The target is a PPOX class probable F420-dependent enzyme from Saccharothrix. Its site spans helices, strands and loops, and combines hydrophobic side chains with several positively charged ones.

Target sequence: MSLLPDPSTALGARVARDLSERMIGWITSVDRAGTPQPAPVWFLWHEDRVLFYSQPSAKRLERIKANPRASFHLNDEGLAHQLTLFTGTLAQAADVPPAAEHPDFLKKYEDLAIRSFGSVQRFSDLFNVAFVFTPEKARMH

Starting minibinder, 74 residues: GSEEVFREIVATARERVGASEGAVRRMRAAFERENFEGLVEVLVEVTGDDHAEDVDILFMLVVELQHARDRERQ

Predicted structure:
């Protein structure tokens, strides 16, 4: 069952649009000391989960394996009138194509990747670890 | 504008990940040549395995740097 509100409602339509069109989301994982570590990511909402690519970090992978609890949220408009927040779990994804070979990722980020990294392939080579965040609870309004 | 964003990138890299004076010179050279790929390469080299979230933050600042440069061309 999807955590997203009914898309025929104003709230559901807004949340669906923001997850599709917003370029930056915030993933927060928990380090070994129990400290939340937020980071901004390019992301794709796909099949009721969040996909993002990261540069390789063995310590980050170890932390996520040890404690997969995480949150994901989108920035609001500055006054907390439009909130999109999820809590759930984070895991490395093994069956996701590289960014340069993911059609939906290319539709959303190809232009930014070219402008910021010189090519989509360059971004894909640098950000070669895929993570999936699986929402379990949502707070939206 | 773009110079202020670039200085923030350098300050963040020095403060959070300890970028060397040599790395900073390479960042400046890349910025002056509009070689944003090269700037990202230096940032990846200096950040190390312990700073994954700082890497994410620095890369978003490079995106903002590109946007600031684009605005200056208007």
């Amino acid at each position: 069952m999807s955590l997203l509100p009914d898309p025929s409602t104003a709230l559901g339509a807004r949340v669906a649009r923001d997850l599709s069109e917003r370029m930056i989301g915030w993933i927060t994982s928990v380090d070994r000391a129990g400290t939340p570590q937020p980071a901004p990511v390019w992301f794709l909402w796909h099949e009721d989960r969040v996909l993002f690519y990261s540069q390789p970090s063995a310590k980050r992978l170890e932390r996520i394996k040890a404690n997969p609890r995480a949150s994901f949220h989108l920035n609001d408009e500055g006054l907390a009138h439009q909130l999109t927040l999820f809590t759930g779990t984070l895991a490395q994804a093994a069956d996701v194509p590289p960014a340069a070979e993911h059609p939906d990722f290319l539709k959303k980020y190809e232009d930014l990747a070219i402008r910021s990294f010189g090519s989509v392939q360059r971004f894909s080579d640098l950000f070669n670890v895929a993570f999936v965040f699986t929402p379990e609870k949502a707070r939206m309004h | 504008g773009s110079e202020e964003v670039f200085r923030e990138i350098v300050a963040t890299a020095r403060e959070r990940v300890g970028a060397s004076e040599g790395a900073v010179r390479r960042m400046r050279a890349a910025f002056e040549r509009e070689n944003f790929e090269g700037l990202v390469e230096v940032l990846v080299e200096v950040t190390g395995d312990d700073h994954a979230e700082d890497v994410d933050i620095l890369f978003m600042l490079v995106v903002e740097l590109q946007h600031a440069r684009d605005r200056e061309r208007q």

All structures and binding outcomes here come from computation, and none from experiment.

At the start, binder helix 3 meets target Phe117 and Arg122, and the following loop lies against target Ser57 to Lys59. Binder helix 4 runs from target Arg60 and Arg63, across Pro40, Trp42 and Phe127, to Arg115. Each variant mutates the current lead, meaning the best binder design so far.

## Variant 1: Gln66Asp

The Gln66Asp change is predicted to hurt binding. In helix 4, Gln66 rests against target Arg115. Aspartate might seem a natural partner for arginine, but this variant yields no reliable pose, so contacts cannot explain the loss. The starting design remains the lead.

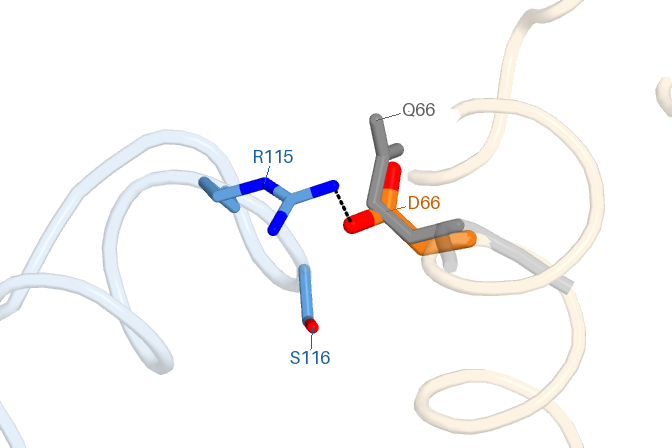
Gln66Asp beside target Arg115 and Ser116, with the old side chain gray, the new one orange and target residues blue. Only one of the repeated predictions is pictured each time, with dashes for its possible hydrogen bonds; a bond that most other predictions lack is treated as absent in the text.

## Variant 2: Glu37Pro

In the Glu37Pro variant, predicted recognition of the target is essentially intact. Glu37, in helix 3, lies against target Phe117. Proline keeps that contact and adds target Gly118, without evident benefit, and is not retained.

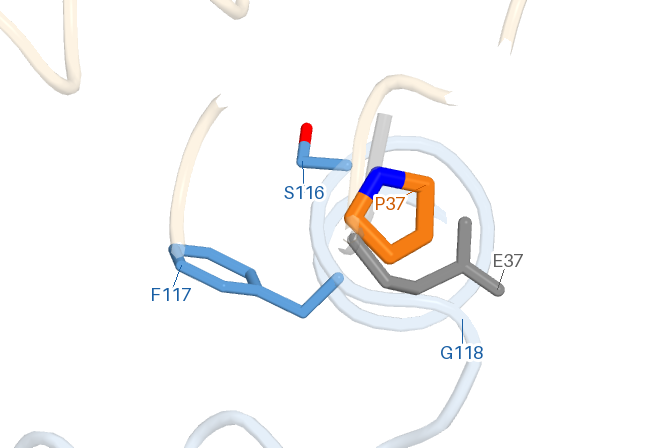
Glu37Pro with target Ser116, Phe117 and Gly118.

## Variant 3: Asp50Glu + Phe59Leu

Asp50Glu + Phe59Leu, placed in the current lead, shifts predicted binding unfavorably. The binder's loop residue Asp50 forms a salt bridge with target Lys59, while its Phe59, in helix 4, meets target Phe127. The variant cannot be placed confidently, and neither mutation can be blamed individually. Both are dropped.

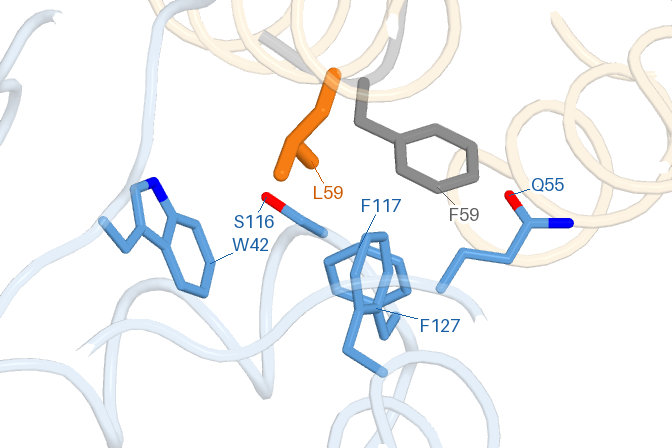
Phe59Leu among target Trp42, Phe117 and Phe127.

## Variant 4: Asp49Glu

The computed binding outcome for Asp49Glu, against the current lead, is a loss. From the binder's loop, Asp49 hydrogen-bonds to target Ser57 and the backbone of target Ala58 and Lys59. A longer side chain may fit this particular network poorly, though no dependable pose is available to check. Asp49 stays.

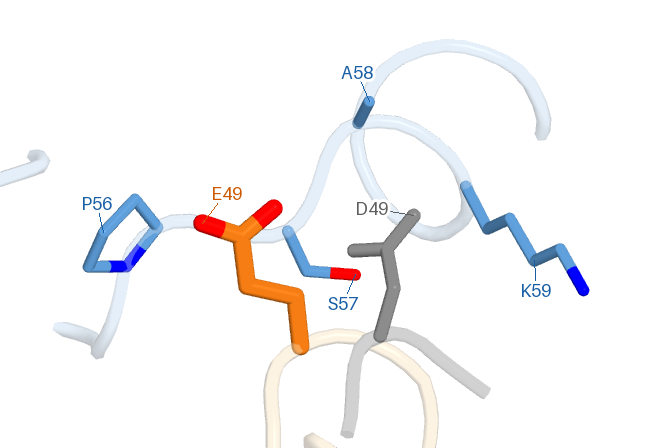
Asp49Glu alongside target Pro56, Ser57, Ala58 and Lys59.

## Variant 5: His67Val

The His67Val change is expected to hurt binding. His67, in helix 4, only grazes target Leu112 and Arg115, and the valine variant has no trustworthy pose. These contacts leave the loss unexplained, and histidine is kept.

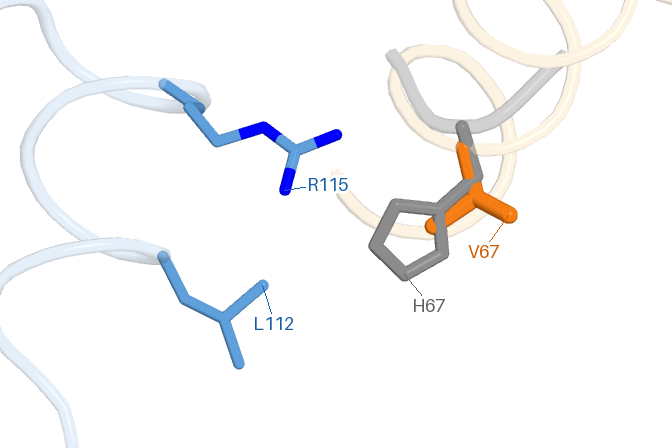
His67Val near target Leu112 and Arg115.

## Variant 6: Glu37Pro + Val44Leu + Met60Ala

In the Glu37Pro + Val44Leu + Met60Ala variant, predicted recognition is far better. Binder Pro37 meets target Arg115, Phe117 and Gly118. Also in helix 3, Leu44 packs against target Leu126, which the shorter valine scarcely reaches. In helix 4, Met60 contacts target Ile24, Pro40, Val41 and Trp42, whereas alanine touches only Pro40.

Elsewhere, binder Val63 gains target Leu112 and binder Gln66 hydrogen-bonds to target Ser116, while binder Asp49 loses most of its hold. Less bulk at position 60 may let the helix settle differently. Glu37Pro alone is neutral, which points toward the other mutations or the combination. All three enter the lead.

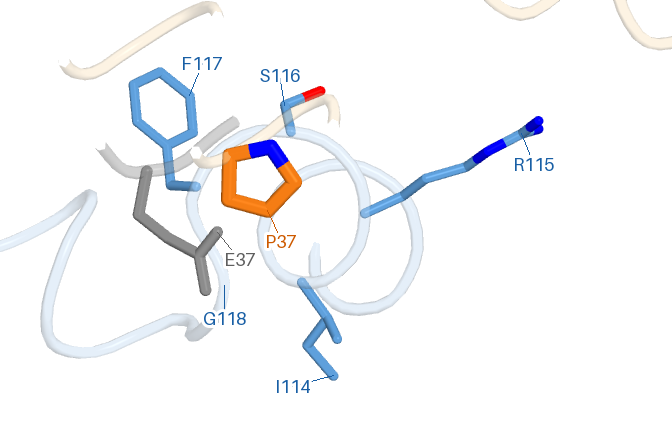
Glu37Pro against target residues Ile114 through Gly118.

## Variant 7: Gln66Glu

Gln66Glu, placed in the current lead, shifts predicted binding sharply for the worse. Glutamate still touches target Arg115 and hydrogen-bonds to target Ser116. Farther away, however, binder Asp50 loses its salt bridge to target Lys59, and binder Ala52 leaves target Arg60. Together with Gln66Asp, this suggests that negative charge is unwelcome here despite the nearby arginine. Gln66 stays.

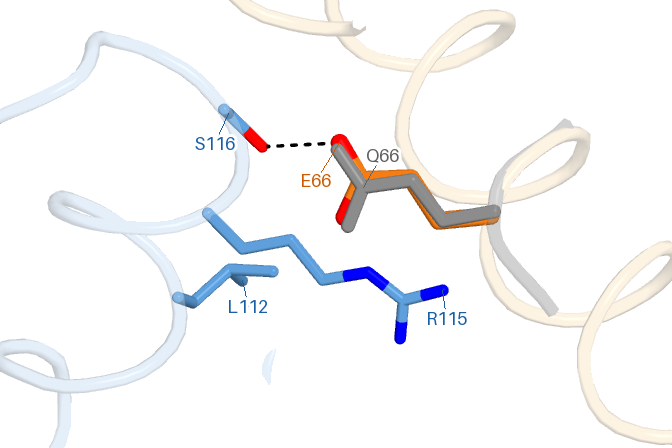
Gln66Glu with target Leu112, Arg115 and Ser116.

## Variant 8: Asp56Thr

For Asp56Thr, the modelled binding outcome is a loss. Asp56, in helix 4, touches target Ala39 and Pro40 and pairs with target Arg60. Threonine keeps only Pro40, and binder Asp50 and Ala52 also lose their partners. The missing charge pair is a likely cause, and the lead is unchanged.

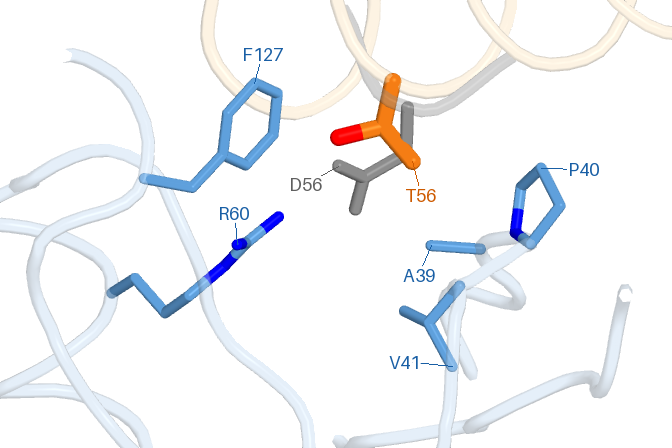
Asp56Thr near target Ala39, Pro40 and Arg60.

## Variant 9: Leu44Ile + Ala52Trp

The Leu44Ile + Ala52Trp change hurts predicted binding. Isoleucine still reaches target Leu126. Early in helix 4, Ala52 sits against target Arg60, but tryptophan merely brushes target Lys59, and binder Glu53 and Val55 lose packing on target Arg60 and Gln55, respectively. The large ring may not fit, although its effect is not isolated. Neither mutation is kept.

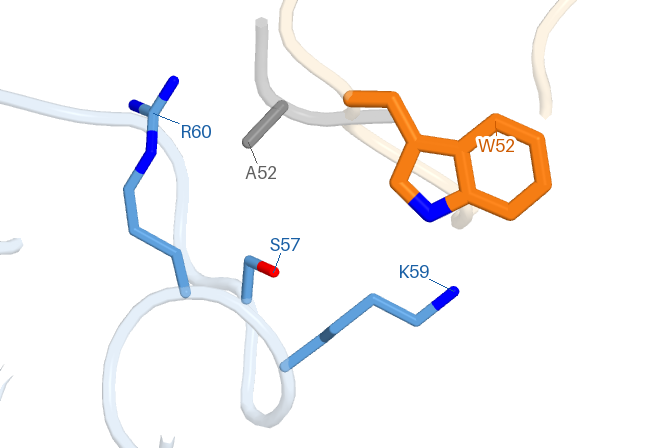
Ala52Trp beside target Ser57, Lys59 and Arg60.

## Variant 10: Asp70Tyr

In the Asp70Tyr variant, computed recognition is poorer. Asp70, late in helix 4, forms a salt bridge with target Arg115, while tyrosine finds no stable partner. A new contact between binder Val55 and target Phe127 apparently does not compensate. Asp70 remains.

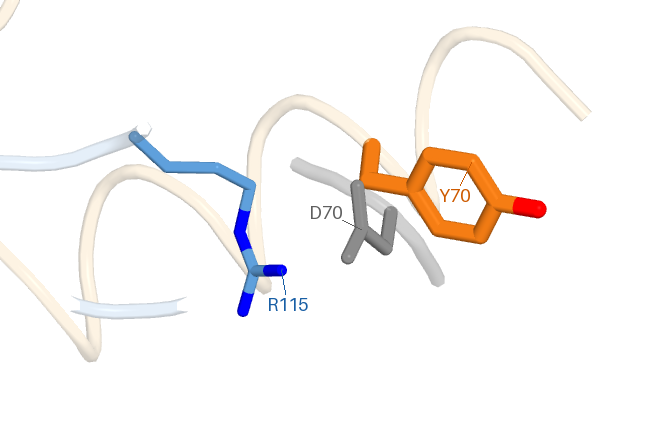
Asp70Tyr with target Arg115.

## Variant 11: Asp49Glu + Val55Phe

Asp49Glu + Val55Phe, placed in the current lead, gives a large favorable shift in predicted binding. Binder Glu49 rests on target Ser57, which aspartate now only skims. In helix 4, Val55 touches target Gln55, whereas phenylalanine reaches target Phe117 and Phe127. Binder Ala52 moves from target Arg60 to Gln55, Ser57 and Ala58, and binder Asp50 releases target Lys59.

Packing an aromatic ring against two others plausibly drives the gain, though this pair alone cannot establish that. Both mutations are carried forward.

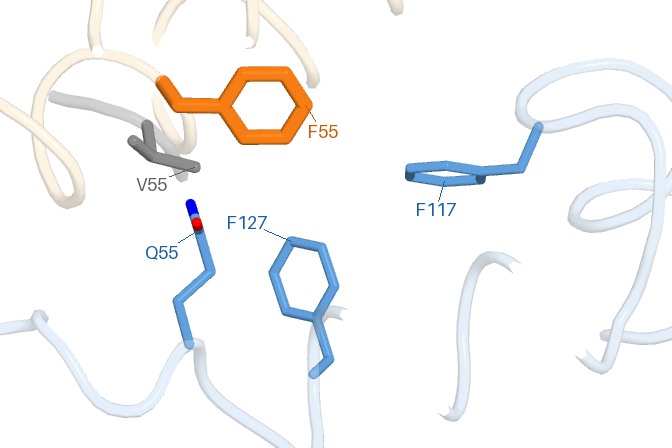
Val55Phe among target Gln55, Phe117 and Phe127.

## Variant 12: Glu49Asp

The predicted binding outcome for Glu49Asp, relative to the current lead, is a wash. Either acid touches target Ser57, so this reversal points to binder Phe55 as the source of the preceding gain. Length at position 49 seems to matter little once the original hydrogen-bond network is gone. Glu49 stays.

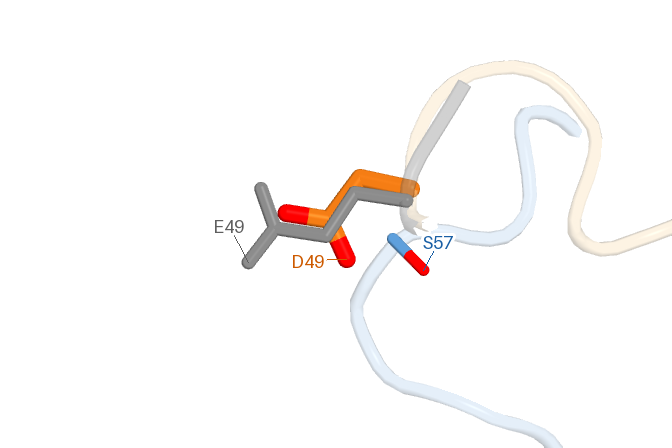
Glu49Asp next to target Ser57.

## Variant 13: Pro37Gln + Ala52Lys + Glu53Val

The Pro37Gln + Ala52Lys + Glu53Val change is predicted to hurt binding. Binder Gln37 keeps target Phe117 and Gly118 but loses Arg115 and Ser116. Binder Lys52 trades packing on target Ser57 and Ala58 for a hydrogen bond to the backbone of target Pro56.

In helix 4, Glu53 pairs with target Arg63 and hydrogen-bonds to the backbone of target Lys59 and Arg60. Valine can do neither, a plausible cost that cannot be separated from the others. All three mutations are dropped.

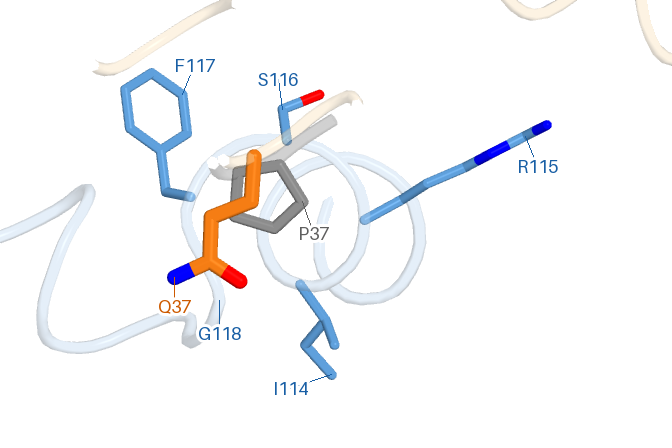
Pro37Gln beside target residues Ile114 through Gly118.

## Variant 14: Phe55Tyr + Phe59Trp

In the Phe55Tyr + Phe59Trp variant, modelled recognition is far poorer. Binder Tyr55 keeps target Phe127 but exchanges Phe117 for Gln55. Binder Trp59 keeps target Trp42 and Phe117, loses Ser116, and adds Phe123 and Phe127. Binder Ala52 loses its packing, although its neighbors gain contacts. The enlarged side chains may compete for one hydrophobic space, so added contacts need not mean a better fit. The lead is unchanged.

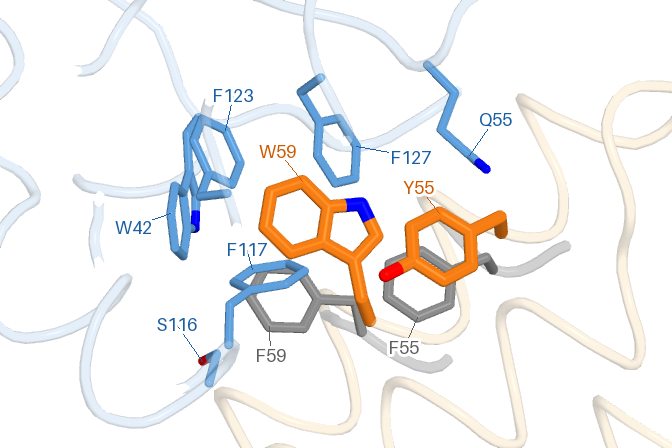
Phe55Tyr + Phe59Trp with target Trp42, Gln55, Phe117, Phe123 and Phe127.

## Variant 15: Phe59Leu

Phe59Leu, placed in the current lead, shifts predicted binding favorably. Leucine retains target Trp42 and Phe117 and gives up target Ser116, which binder Val40 now touches. Binder Glu49 gains a backbone hydrogen bond to target Ser57.

A smaller hydrophobic residue may fit better beside binder Phe55. The loss in variant 3 involves a different setting, with Asp50Glu present and valine at position 55. Leu59 joins the lead.

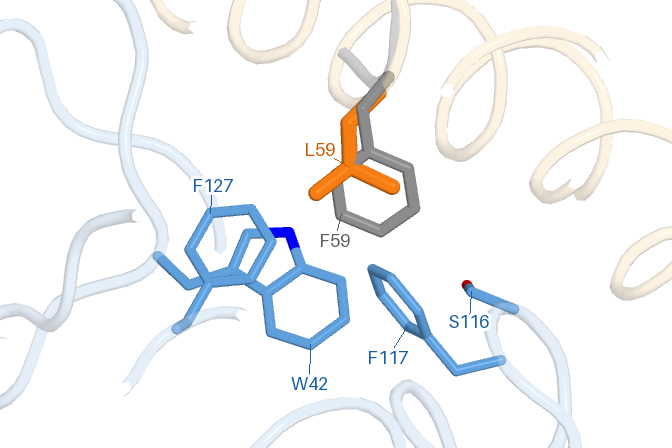
Phe59Leu near target Trp42, Ser116, Phe117 and Phe127.

## Variant 16: Glu41Asp

For Glu41Asp, the computed binding outcome is about even with the current lead. Both acids form a salt bridge from helix 3 to target Arg122, suggesting that this pairing tolerates either length. Glu41 is retained.

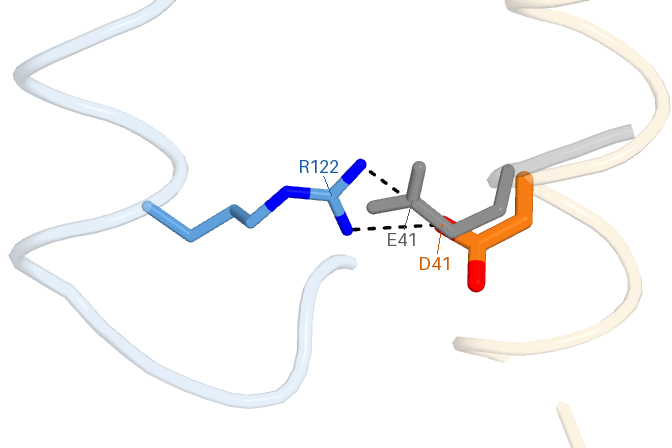
Glu41Asp with target Arg122.

## Variant 17: Phe36Tyr + Gln66Ile + Asp70Glu

The Phe36Tyr + Gln66Ile + Asp70Glu change is roughly neutral for predicted binding. Phe36, in helix 3, lies against target Arg115, while tyrosine makes only glancing contact. Binder Ile66 keeps that arginine but loses the hydrogen bond to target Ser116. Binder Glu70 preserves the salt bridge to the same arginine and adds packing. Small effects may cancel, and none of the mutations is adopted.

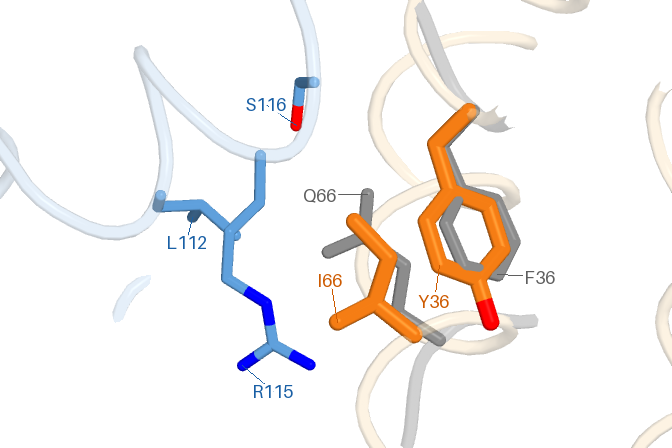
Phe36Tyr + Gln66Ile beside target Leu112, Arg115 and Ser116.

## Variant 18: Glu49Asp + Gln66Ile

In the Glu49Asp + Gln66Ile variant, predicted recognition is about the same. Binder Asp49 still touches target Ser57, and binder Ile66 target Arg115, but both positions lose their hydrogen bonds, and binder Phe36 leaves that arginine. Since Glu49Asp alone is neutral, the bond from binder Gln66 to target Ser116 appears dispensable. The lead stands.

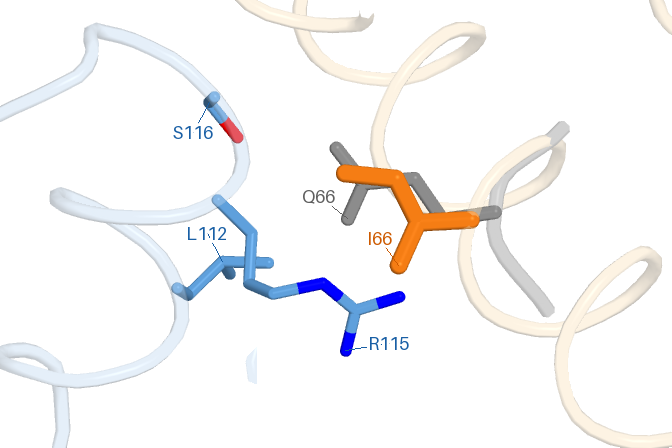
Gln66Ile with target Leu112, Arg115 and Ser116.

## What the target wants

The best design overall carries Glu37Pro + Val44Leu + Asp49Glu + Val55Phe + Phe59Leu + Met60Ala. It is predicted to bind far better than the start, with a confidently modelled interface.

Final sequence: GSEEVFREIVATARERVGASEGAVRRMRAAFERENFPGLVEVLLEVTGEDHAEDFDILLALVVELQHARDRERQ

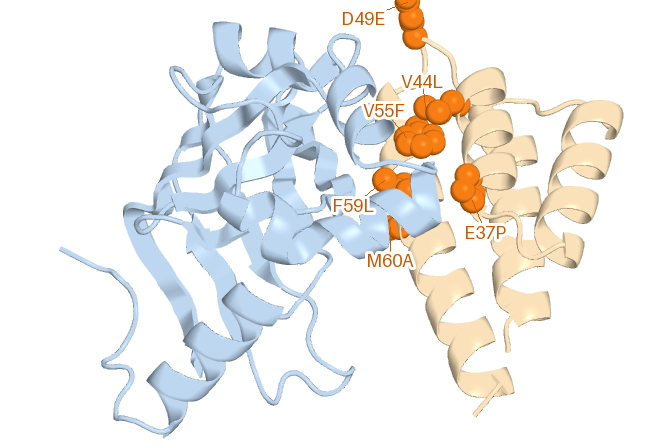
The whole final complex, with the target pale blue, the binder pale orange and side chains that differ from the start as orange spheres.

The predictions favor a hydrophobic center with carefully sized side chains. The clearest preferences are phenylalanine at binder position 55, against target Phe117 and Phe127, and leucine beside it at 59, against target Trp42 and Phe117. Binder Pro37, Leu44 and Ala60 are favored as a group, meeting the target around Phe117, Leu126 and Pro40, respectively. Binder Val40, Ile57 and Val63 complete this surface but are untested.

Around that center, the predictions favor acids facing the target's arginines: binder Asp56 with Arg60, Asp70 with Arg115 and, less directly supported, Glu53 with Arg60 and Arg63. Either acid serves at binder position 41, and at 49 in the later leads. Position 66 accepts glutamine or isoleucine.

The predictions argue against an acid at binder position 66 and against removing the charge at 56 or 70. Valine at 67 is also disfavored, for unclear reasons. On the weaker evidence of combined mutations, they discourage bulky residues at 52 and enlarging 55 and 59 together.